Biochemist: The target is a DUF2116 family Zn-ribbon domain-containing protein from Bacteroidota.

Target sequence: MAKLTYIYDRTCQYTGCGKELFGRSDKKYCNDACRNRANSKNRRKESWGEEKHIYEITRDLRRNRSIMKSTGAFLDQTKVVTRGWMLDRGYNFDYYTNILHTKKGDYFFCYEFGHMELENGKILVVMTDRYLEINIRAHDNPPNP

Starting minibinder: QSPIEQFKDIFARLQAADGGKGSRALIRQGRKLLKYIFEQDPNNPEAKRLHEEFLKFALDTLQ

Computed backbone of the complex, before any changes:
């Protein structure tokens, strides 16, 4: 007569279920639905962890852009602030989208706003129309109301 | 004269002015003409190259 082993402290490994498991000792889920939900949740968690770095850099680039925009710099008007003023607002000097190297120095851009370090801890803030072609394409594909 | 050739003339005049009187007007004229050029051909490679060189010069001029 075959003897069945019953393991009392085994539960379904899908945390959204947790029902007690009966039968074979290698059973991990009460059914295929629980298995699929657990596998799907694990795949999402792994993918998110790999993309966290990208998310954080993008957030810092947007913050940098917003800080420079708040100076009031515009296409025909530059502004001067201090490095401390930028740091106080959370500016992250490690991240930028591009650099323009000119005869007078380097402009570090976060999208359409950029800065150049000056003497005595001052920073020149500028705006460009470098993304002109992107704006034209946006007119061809108007946003939803 | 093509819009690209007109732009080249504006840029040459801006370079000759070298930050002097009328430079801001030439920068505005150049931006307007580049907008027209990109409206007709958004991926024009010559226009993109000229735009980058013009931008560098304009930024240093506006300092």
């Amino acid at each position: 007569m075959a003897k069945l082993t019953y393991i009392y402290d085994r539960t379904c490994q899908y945390t959204g279920c947790g029902k007690e498991l009966f039968g074979r000792s290698d059973k991990k889920y009460c059914n295929d639905a629980c298995r699929n939900r657990a596998n799907s949740k694990n795949r999402r968690k792994e993918s998110w962890g790999e993309e966290k770095h990208i998310y954080e850099i993008t957030r810092d680039l947007r913050r940098n852009r917003s800080i420079m925009k708040s100076t009031g710099a515009f296409l025909d008007q530059t502004k001067v602030v201090t490095r401390g003023w930028m740091l106080d607002r959370g500016y992250n000097f490690d991240y930028y989208t591009n650099i323009l190297h000119t005869k007078k120095g380097d402009y570090f851009f976060c999208y359409e706003f950029g800065h150049m370090e000056l003497e005595n801890g001052k920073i020149l803030v500028v705006m460009t129309d470098r993304y002109l072609e992107i704006n034209i394409r946006a007119h061809d594909n108007p946003p939803n109301p | 004269q093509s819009p690209i050739e007109q732009f080249k003339d504006i840029f040459a005049r801006l370079q000759a002015a070298d930050g002097g009187k009328g430079s801001r007007a030439l920068i505005r004229q150049g931006r307007k003409l580049l907008k027209y050029i990109f409206e007709q051909d958004p991926n024009n490679p010559e226009a993109k190259r000229l735009h980058e060189e013009f931008l560098k010069f304009a930024l240093d001029t506006l300092q």

All structures and binding outcomes here are computed predictions, not measurements.

What is the predicted effect on binding of the binder mutations K48R/D60Q?

Structural biologist: Decline, and a large one. In the starting design, K48 only grazes the target's E133, but D60 hydrogen-bonds to target T102 and Y107 and to the backbone of K103 and K104. The variant has no reliable pose. Disturbing the D60 network may be responsible, though this step cannot separate the mutations.

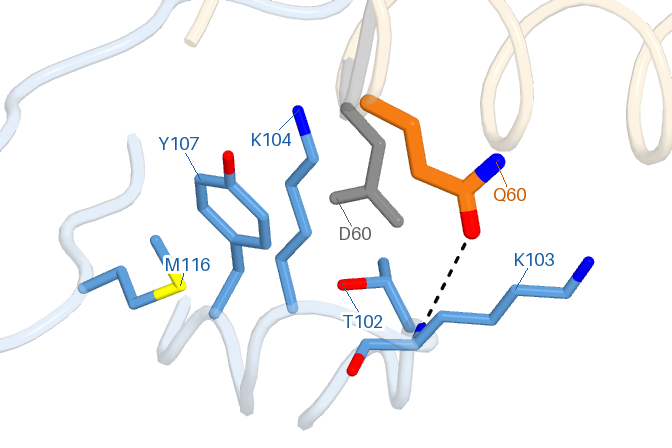
D60Q near target T102, K103, K104 and Y107, with the old side chain gray, the new one orange and target residues blue. Each close-up shows one of several predicted models, with close polar atoms joined by dashes; a bond that most other predictions lack is treated as absent in the text.

Biochemist: Is predicted binding lower or higher after D60E?

Structural biologist: Lower. Glutamate keeps the negative charge, yet the binder can no longer be placed with confidence. The extra methylene probably pushes the carboxylate out of line with the target backbone at K103 and K104.

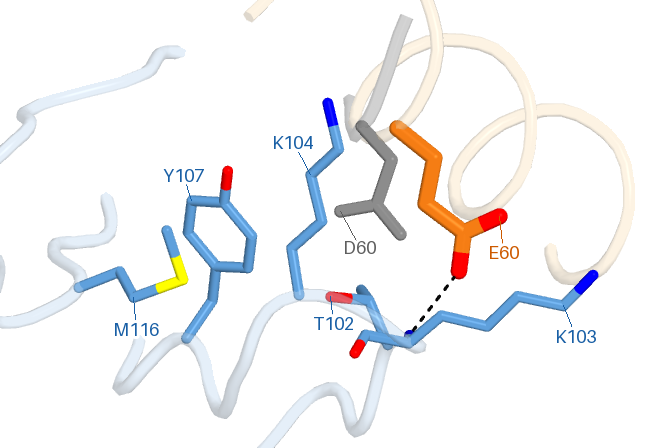
D60E beside target T102, K103, K104 and Y107.

Biochemist: Tell me whether E52I/D60W affects binding.

Structural biologist: It seems to: predicted binding weakens sharply. The binder's E52 only brushes target L100, whereas replacing D60 puts a bulky ring into a polar network. No convincing complex emerges, and each mutation's share is unclear.

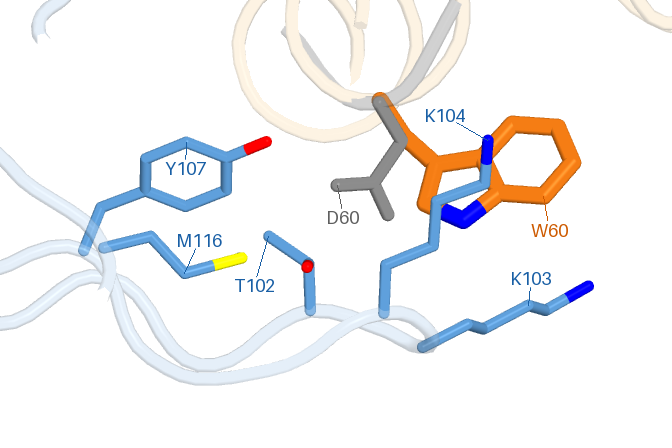
D60W laid onto the earlier design's pose, near target T102, K104 and Y107.

Biochemist: If L59Y were made, would binding suffer?

Structural biologist: Yes, it is predicted to suffer badly. L59, on the binder's third helix, nestles against target Y107, F109 and V126, and its backbone hydrogen-bonds to Y107. Tyrosine leaves the pose uncertain, perhaps because it is too large or polar for this hydrophobic patch.

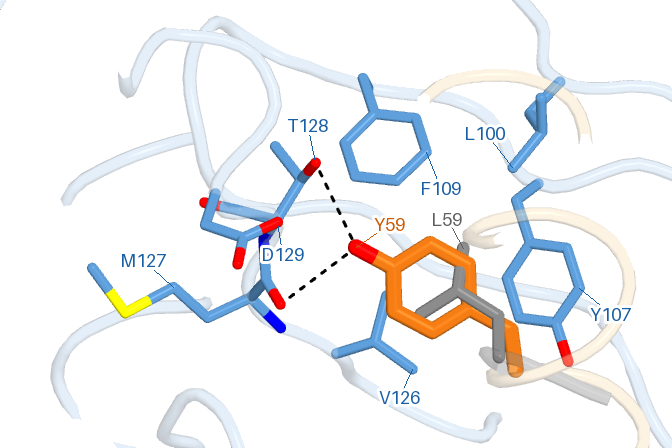
L59Y among target L100, Y107, F109 and V126.

Biochemist: Would K48R/H51R help or hurt the interaction?

Structural biologist: Help, by prediction, so this variant replaces the starting design as the incumbent. On the binder's third helix, H51 hydrogen-bonds to target D129. R51 instead bonds to the target's R130 backbone and forms a salt bridge with E133. The binder's R48 also pairs with E133, while its R31 loses a salt bridge to target D129. Long, positive side chains seem well placed to reach that glutamate, but the credit belongs to the pair.

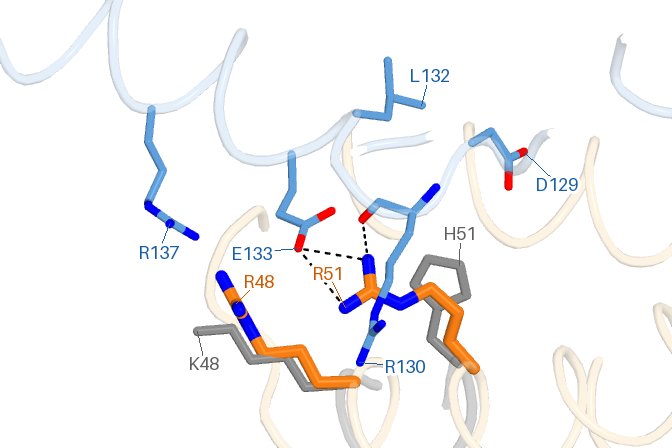
K48R/H51R with target D129, R130, E133 and R137.

Biochemist: Is the interaction likely to be reinforced by adding L33K?

Structural biologist: Yes, it is predicted to be, and K33 is carried forward. Neither leucine nor lysine at this position on the binder's second helix makes lasting contact with the target, so the contacts don't explain the gain.

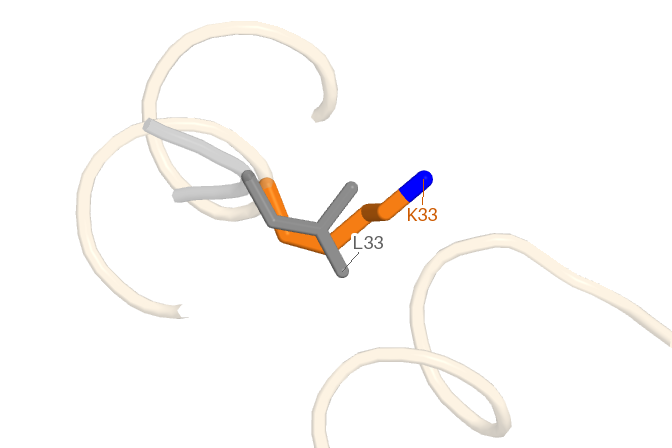
L33K, with no target residue close enough to draw.

Biochemist: Describe the expected binding consequence of R31N.

Structural biologist: Decline, a steep one. From the binder's second helix, R31 lies against target L75, hydrogen-bonds to its backbone and forms a salt bridge with target D76. Short, neutral asparagine probably cannot do those jobs, and the variant has no trustworthy pose.

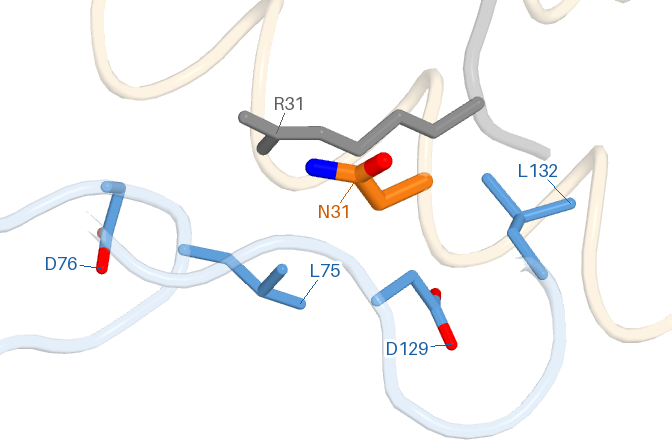
R31N near target L75, D76 and D129.

Biochemist: Is modelled binding lower or higher after R51M?

Structural biologist: Much lower. Methionine gives up the hydrogen bond to target R130 and the salt bridge with E133, settling against target L132 and I136 as the binder shifts. Binder F38 and P42 also lose contact with target E133 and R137, respectively. The arginine's polar contacts apparently help hold the binder in register.

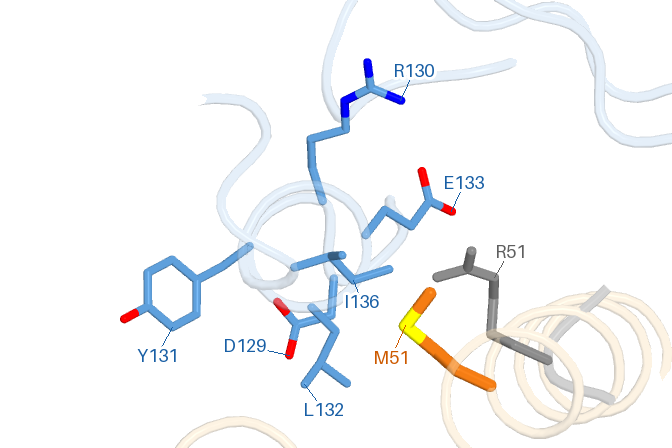
R51M with target R130, L132, E133 and I136.

Biochemist: Does Q63N affect how the binder binds?

Structural biologist: It seems to: predicted binding improves, and N63 joins the incumbent. Q63, the binder's C-terminal residue, rests against target K104 and L124. Asparagine keeps that packing, adds a hydrogen bond from its backbone to K104, and restores one to target Y107 seen in the starting design. The shorter amide may seat the chain end more snugly.

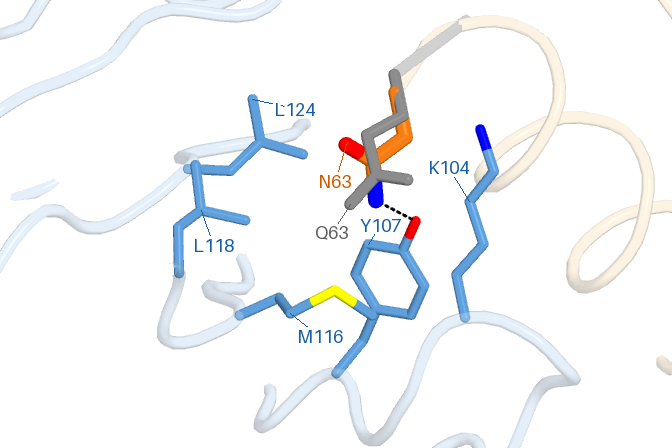
Q63N beside target K104, Y107 and L124.

Biochemist: Would binding suffer with D60L?

Structural biologist: Yes, severely, according to the prediction. Leucine branches much as aspartate does, but its side chain cannot accept hydrogen bonds from target T102, Y107 or the nearby backbone. No dependable pose results, suggesting that shape alone is insufficient.

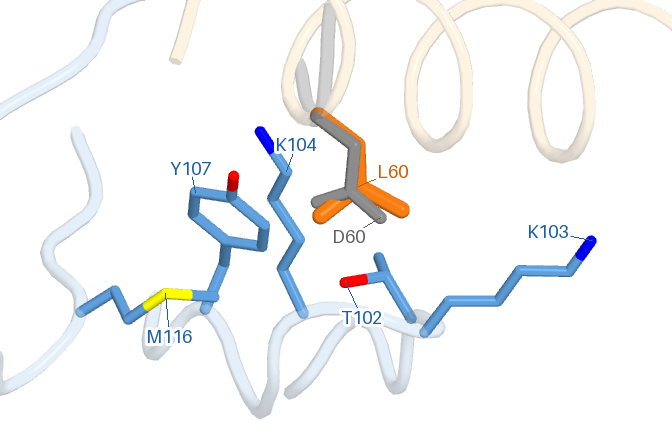
D60L laid onto the earlier design's pose, near target T102, K104 and Y107.

Biochemist: Would R48L help or hurt?

Structural biologist: Hurt, in the model. The binder's R48 pairs with target E133 but also sits near the like-charged target R137. Leucine removes both interactions and finds no stable partner. Binder L55 gains contact with target L100, but binder K35 and F38 lose their packing, and its E52 loses a salt bridge to target R130. The arginine's attraction seems to outweigh its repulsion.

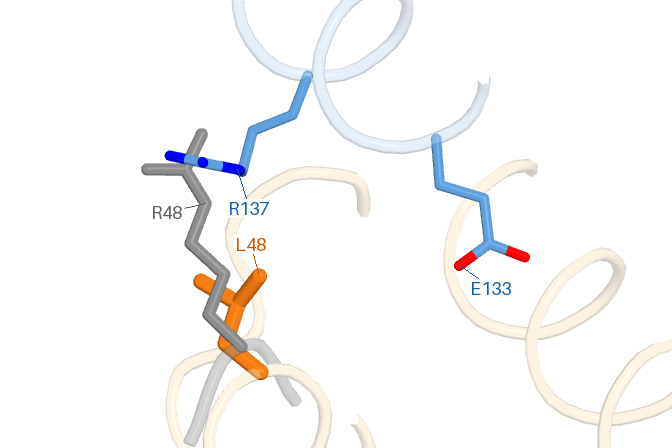
R48L near target E133 and R137.

Biochemist: Is R31M likely to reinforce the interaction?

Structural biologist: No, it is predicted to undermine it greatly, leaving the binder's placement uncertain. Methionine keeps much of arginine's length, but cannot donate a hydrogen bond to target L75 or pair with target D76. Together with R31N, this suggests that the charged tip matters.

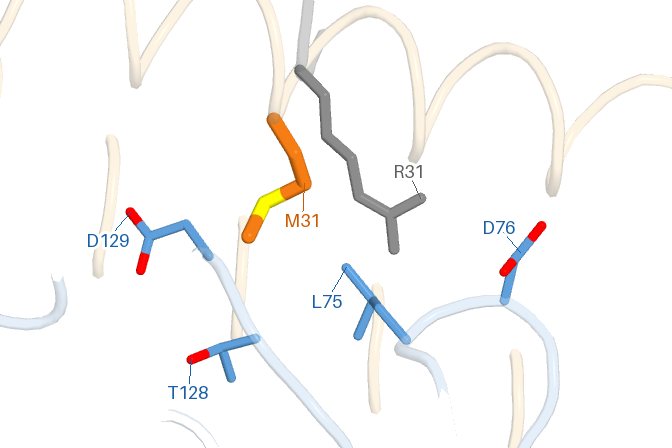
R31M near target L75, D76 and D129.

Biochemist: What does F38N do to predicted binding?

Structural biologist: Decline. F38, on the binder's second helix, leans on target E133. Asparagine hydrogen-bonds to that glutamate instead, but binder R48 loses its salt bridge there and binder K35 leaves target L132. The new bond, even with added packing by binder L55 and L62, apparently doesn't cover those losses.

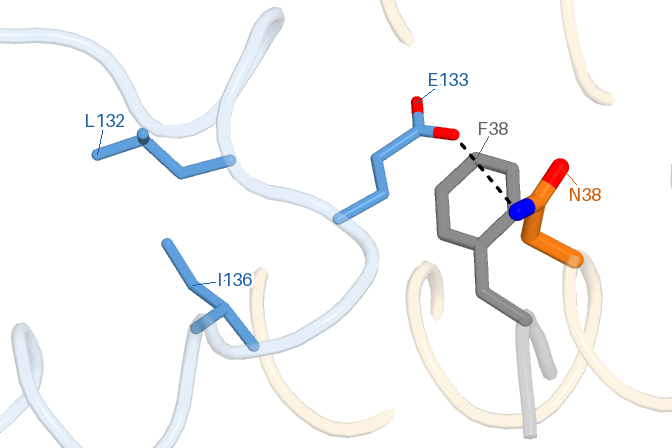
F38N beside target L132, E133 and I136.

Biochemist: Is computed binding lower or higher after L59M?

Structural biologist: Far lower. The incumbent's L59 fits against target Y107, F109, V126 and T128. Methionine is hydrophobic too, yet gives no well-defined complex, so the patch may prefer leucine's compact, branched shape.

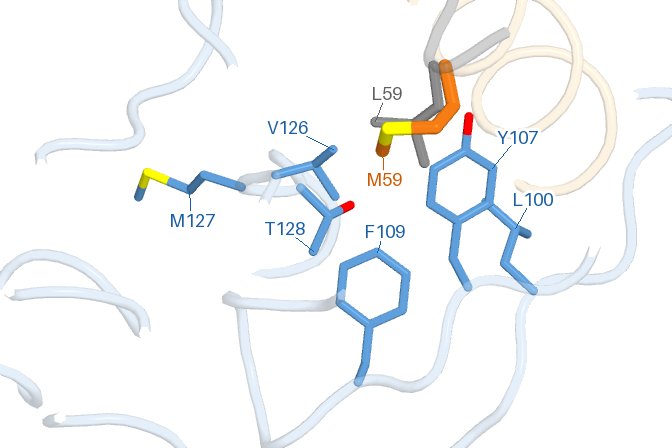
L59M among target Y107, F109, V126 and T128.

Biochemist: Tell me whether D60W alone affects binding.

Structural biologist: It seems to: predicted binding weakens greatly, with no credible pose. Tryptophan is therefore damaging even without E52I, probably because it removes the carboxylate and crowds the target loop at K103 and K104.

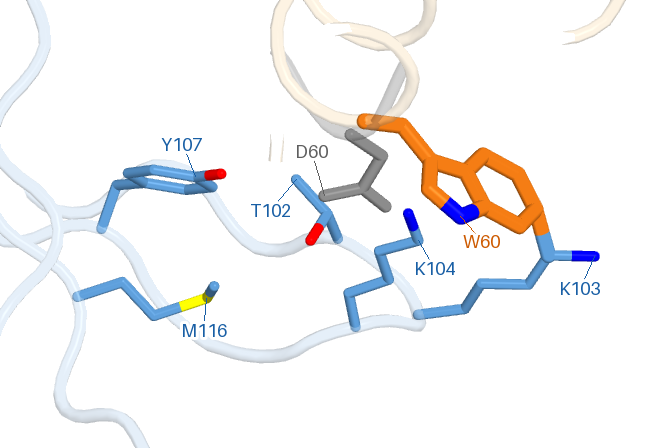
D60W beside target T102, K103, K104 and Y107.

Biochemist: If R28K were made, would binding suffer?

Structural biologist: No, it is expected to hold about steady, and the incumbent keeps R28. On the binder's second helix, lysine still touches target D76 but lacks arginine's salt bridge to it. That bridge may be dispensable because binder R31 also pairs with D76.

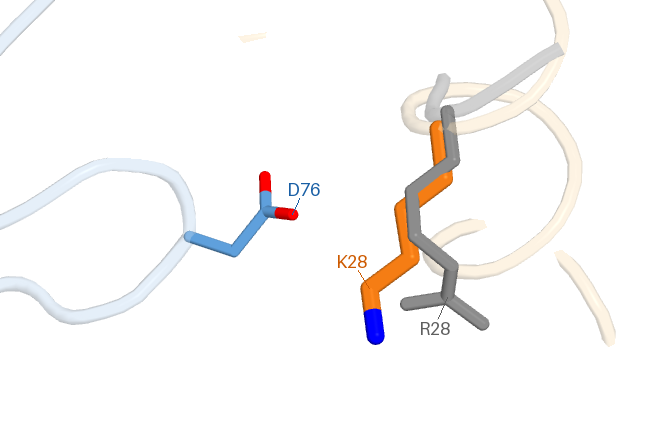
R28K next to target D76.

Biochemist: Would K35F help or hurt the interaction?

Structural biologist: Hurt, and the predicted loss is large. K35, on the binder's second helix, lies against target L132, whereas phenylalanine contacts target E133 and I136. Binder R31 and R48 lose their salt bridges and F38 its packing, although binder L55 and L62 gain contacts. The ring may intrude on the arrangement around E133.

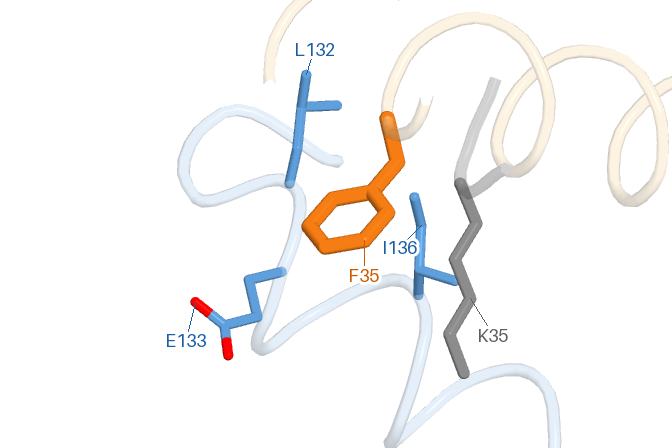
K35F with target L132, E133 and I136.

Biochemist: Is the interaction likely to be reinforced by F38E/L59M?

Structural biologist: No, the prediction has it strongly undermined. Binder E38 makes no lasting contact, plausibly repelled by target E133, and binder K35 and R48 lose their partners. Here the binder's M59 does sit against target L100, Y107 and V126, but misses F109 and T128. Since L59M alone fares very poorly, this step doesn't reveal the cost of F38E.

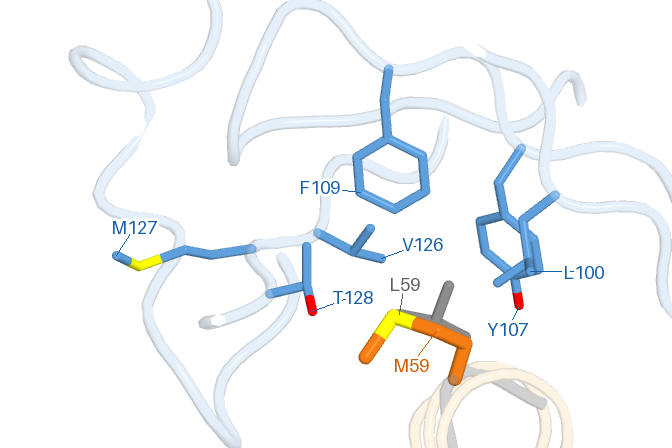
L59M with target L100, Y107, F109 and V126.

Biochemist: Give me a verdict on the predicted effect of D60Q alone.

Structural biologist: Decline, by a wide margin. Glutamine can hydrogen-bond, but it is neutral and longer than aspartate, and probably cannot reproduce the network around target T102 and K104. No reliable pose emerges. This mutation could by itself account for the K48R/D60Q result.

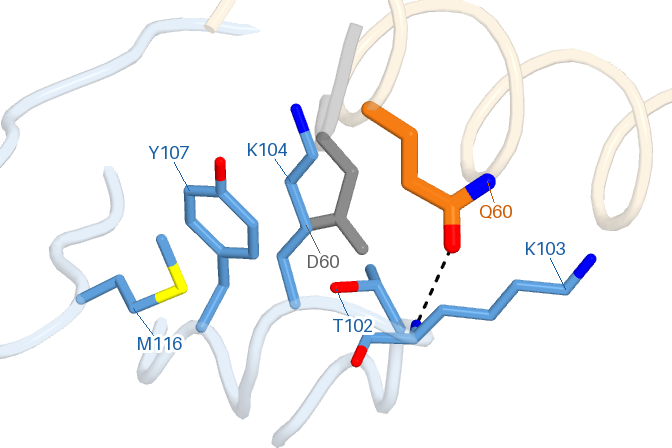
D60Q beside target T102, K103, K104 and Y107.

Biochemist: Which design comes out best overall?

Structural biologist: The one carrying L33K/K48R/H51R/Q63N. It is predicted to bind far better than the starting design, and its interface is modelled with confidence.

Final sequence: QSPIEQFKDIFARLQAADGGKGSRALIRQGRKKLKYIFEQDPNNPEARRLREEFLKFALDTLN

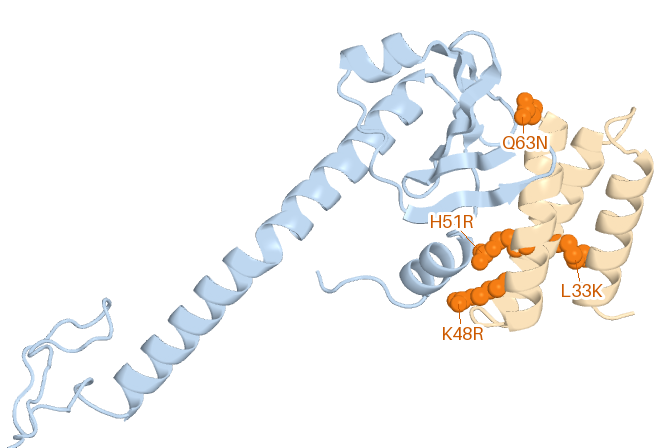
The whole final complex, with the target pale blue, the binder pale orange and side chains that differ from the start as orange spheres.

Biochemist: So what does this target want from a binder?

Structural biologist: The predictions favor aspartate at binder position 60, hydrogen-bonded to target T102, Y107 and the loop at K103 and K104. Glutamate, glutamine, leucine and tryptophan all fall short, so both charge and length seem to count. At position 59 they favor leucine over tyrosine or methionine against target Y107, F109 and V126, and at 63 asparagine over glutamine.

For the target's acidic residues they favor arginine: at binder position 31 facing D76, and at 48 and 51 facing E133. Position 28 tolerates lysine. Binder K35 and F38 supply packing against target L132 and E133, while lysine at 33 is preferred for reasons the contacts don't show.

They argue against replacing the arginines at 31, 48 or 51 with neutral residues, and against phenylalanine at 35 or asparagine at 38, where a new local contact comes with the loss of salt bridges nearby.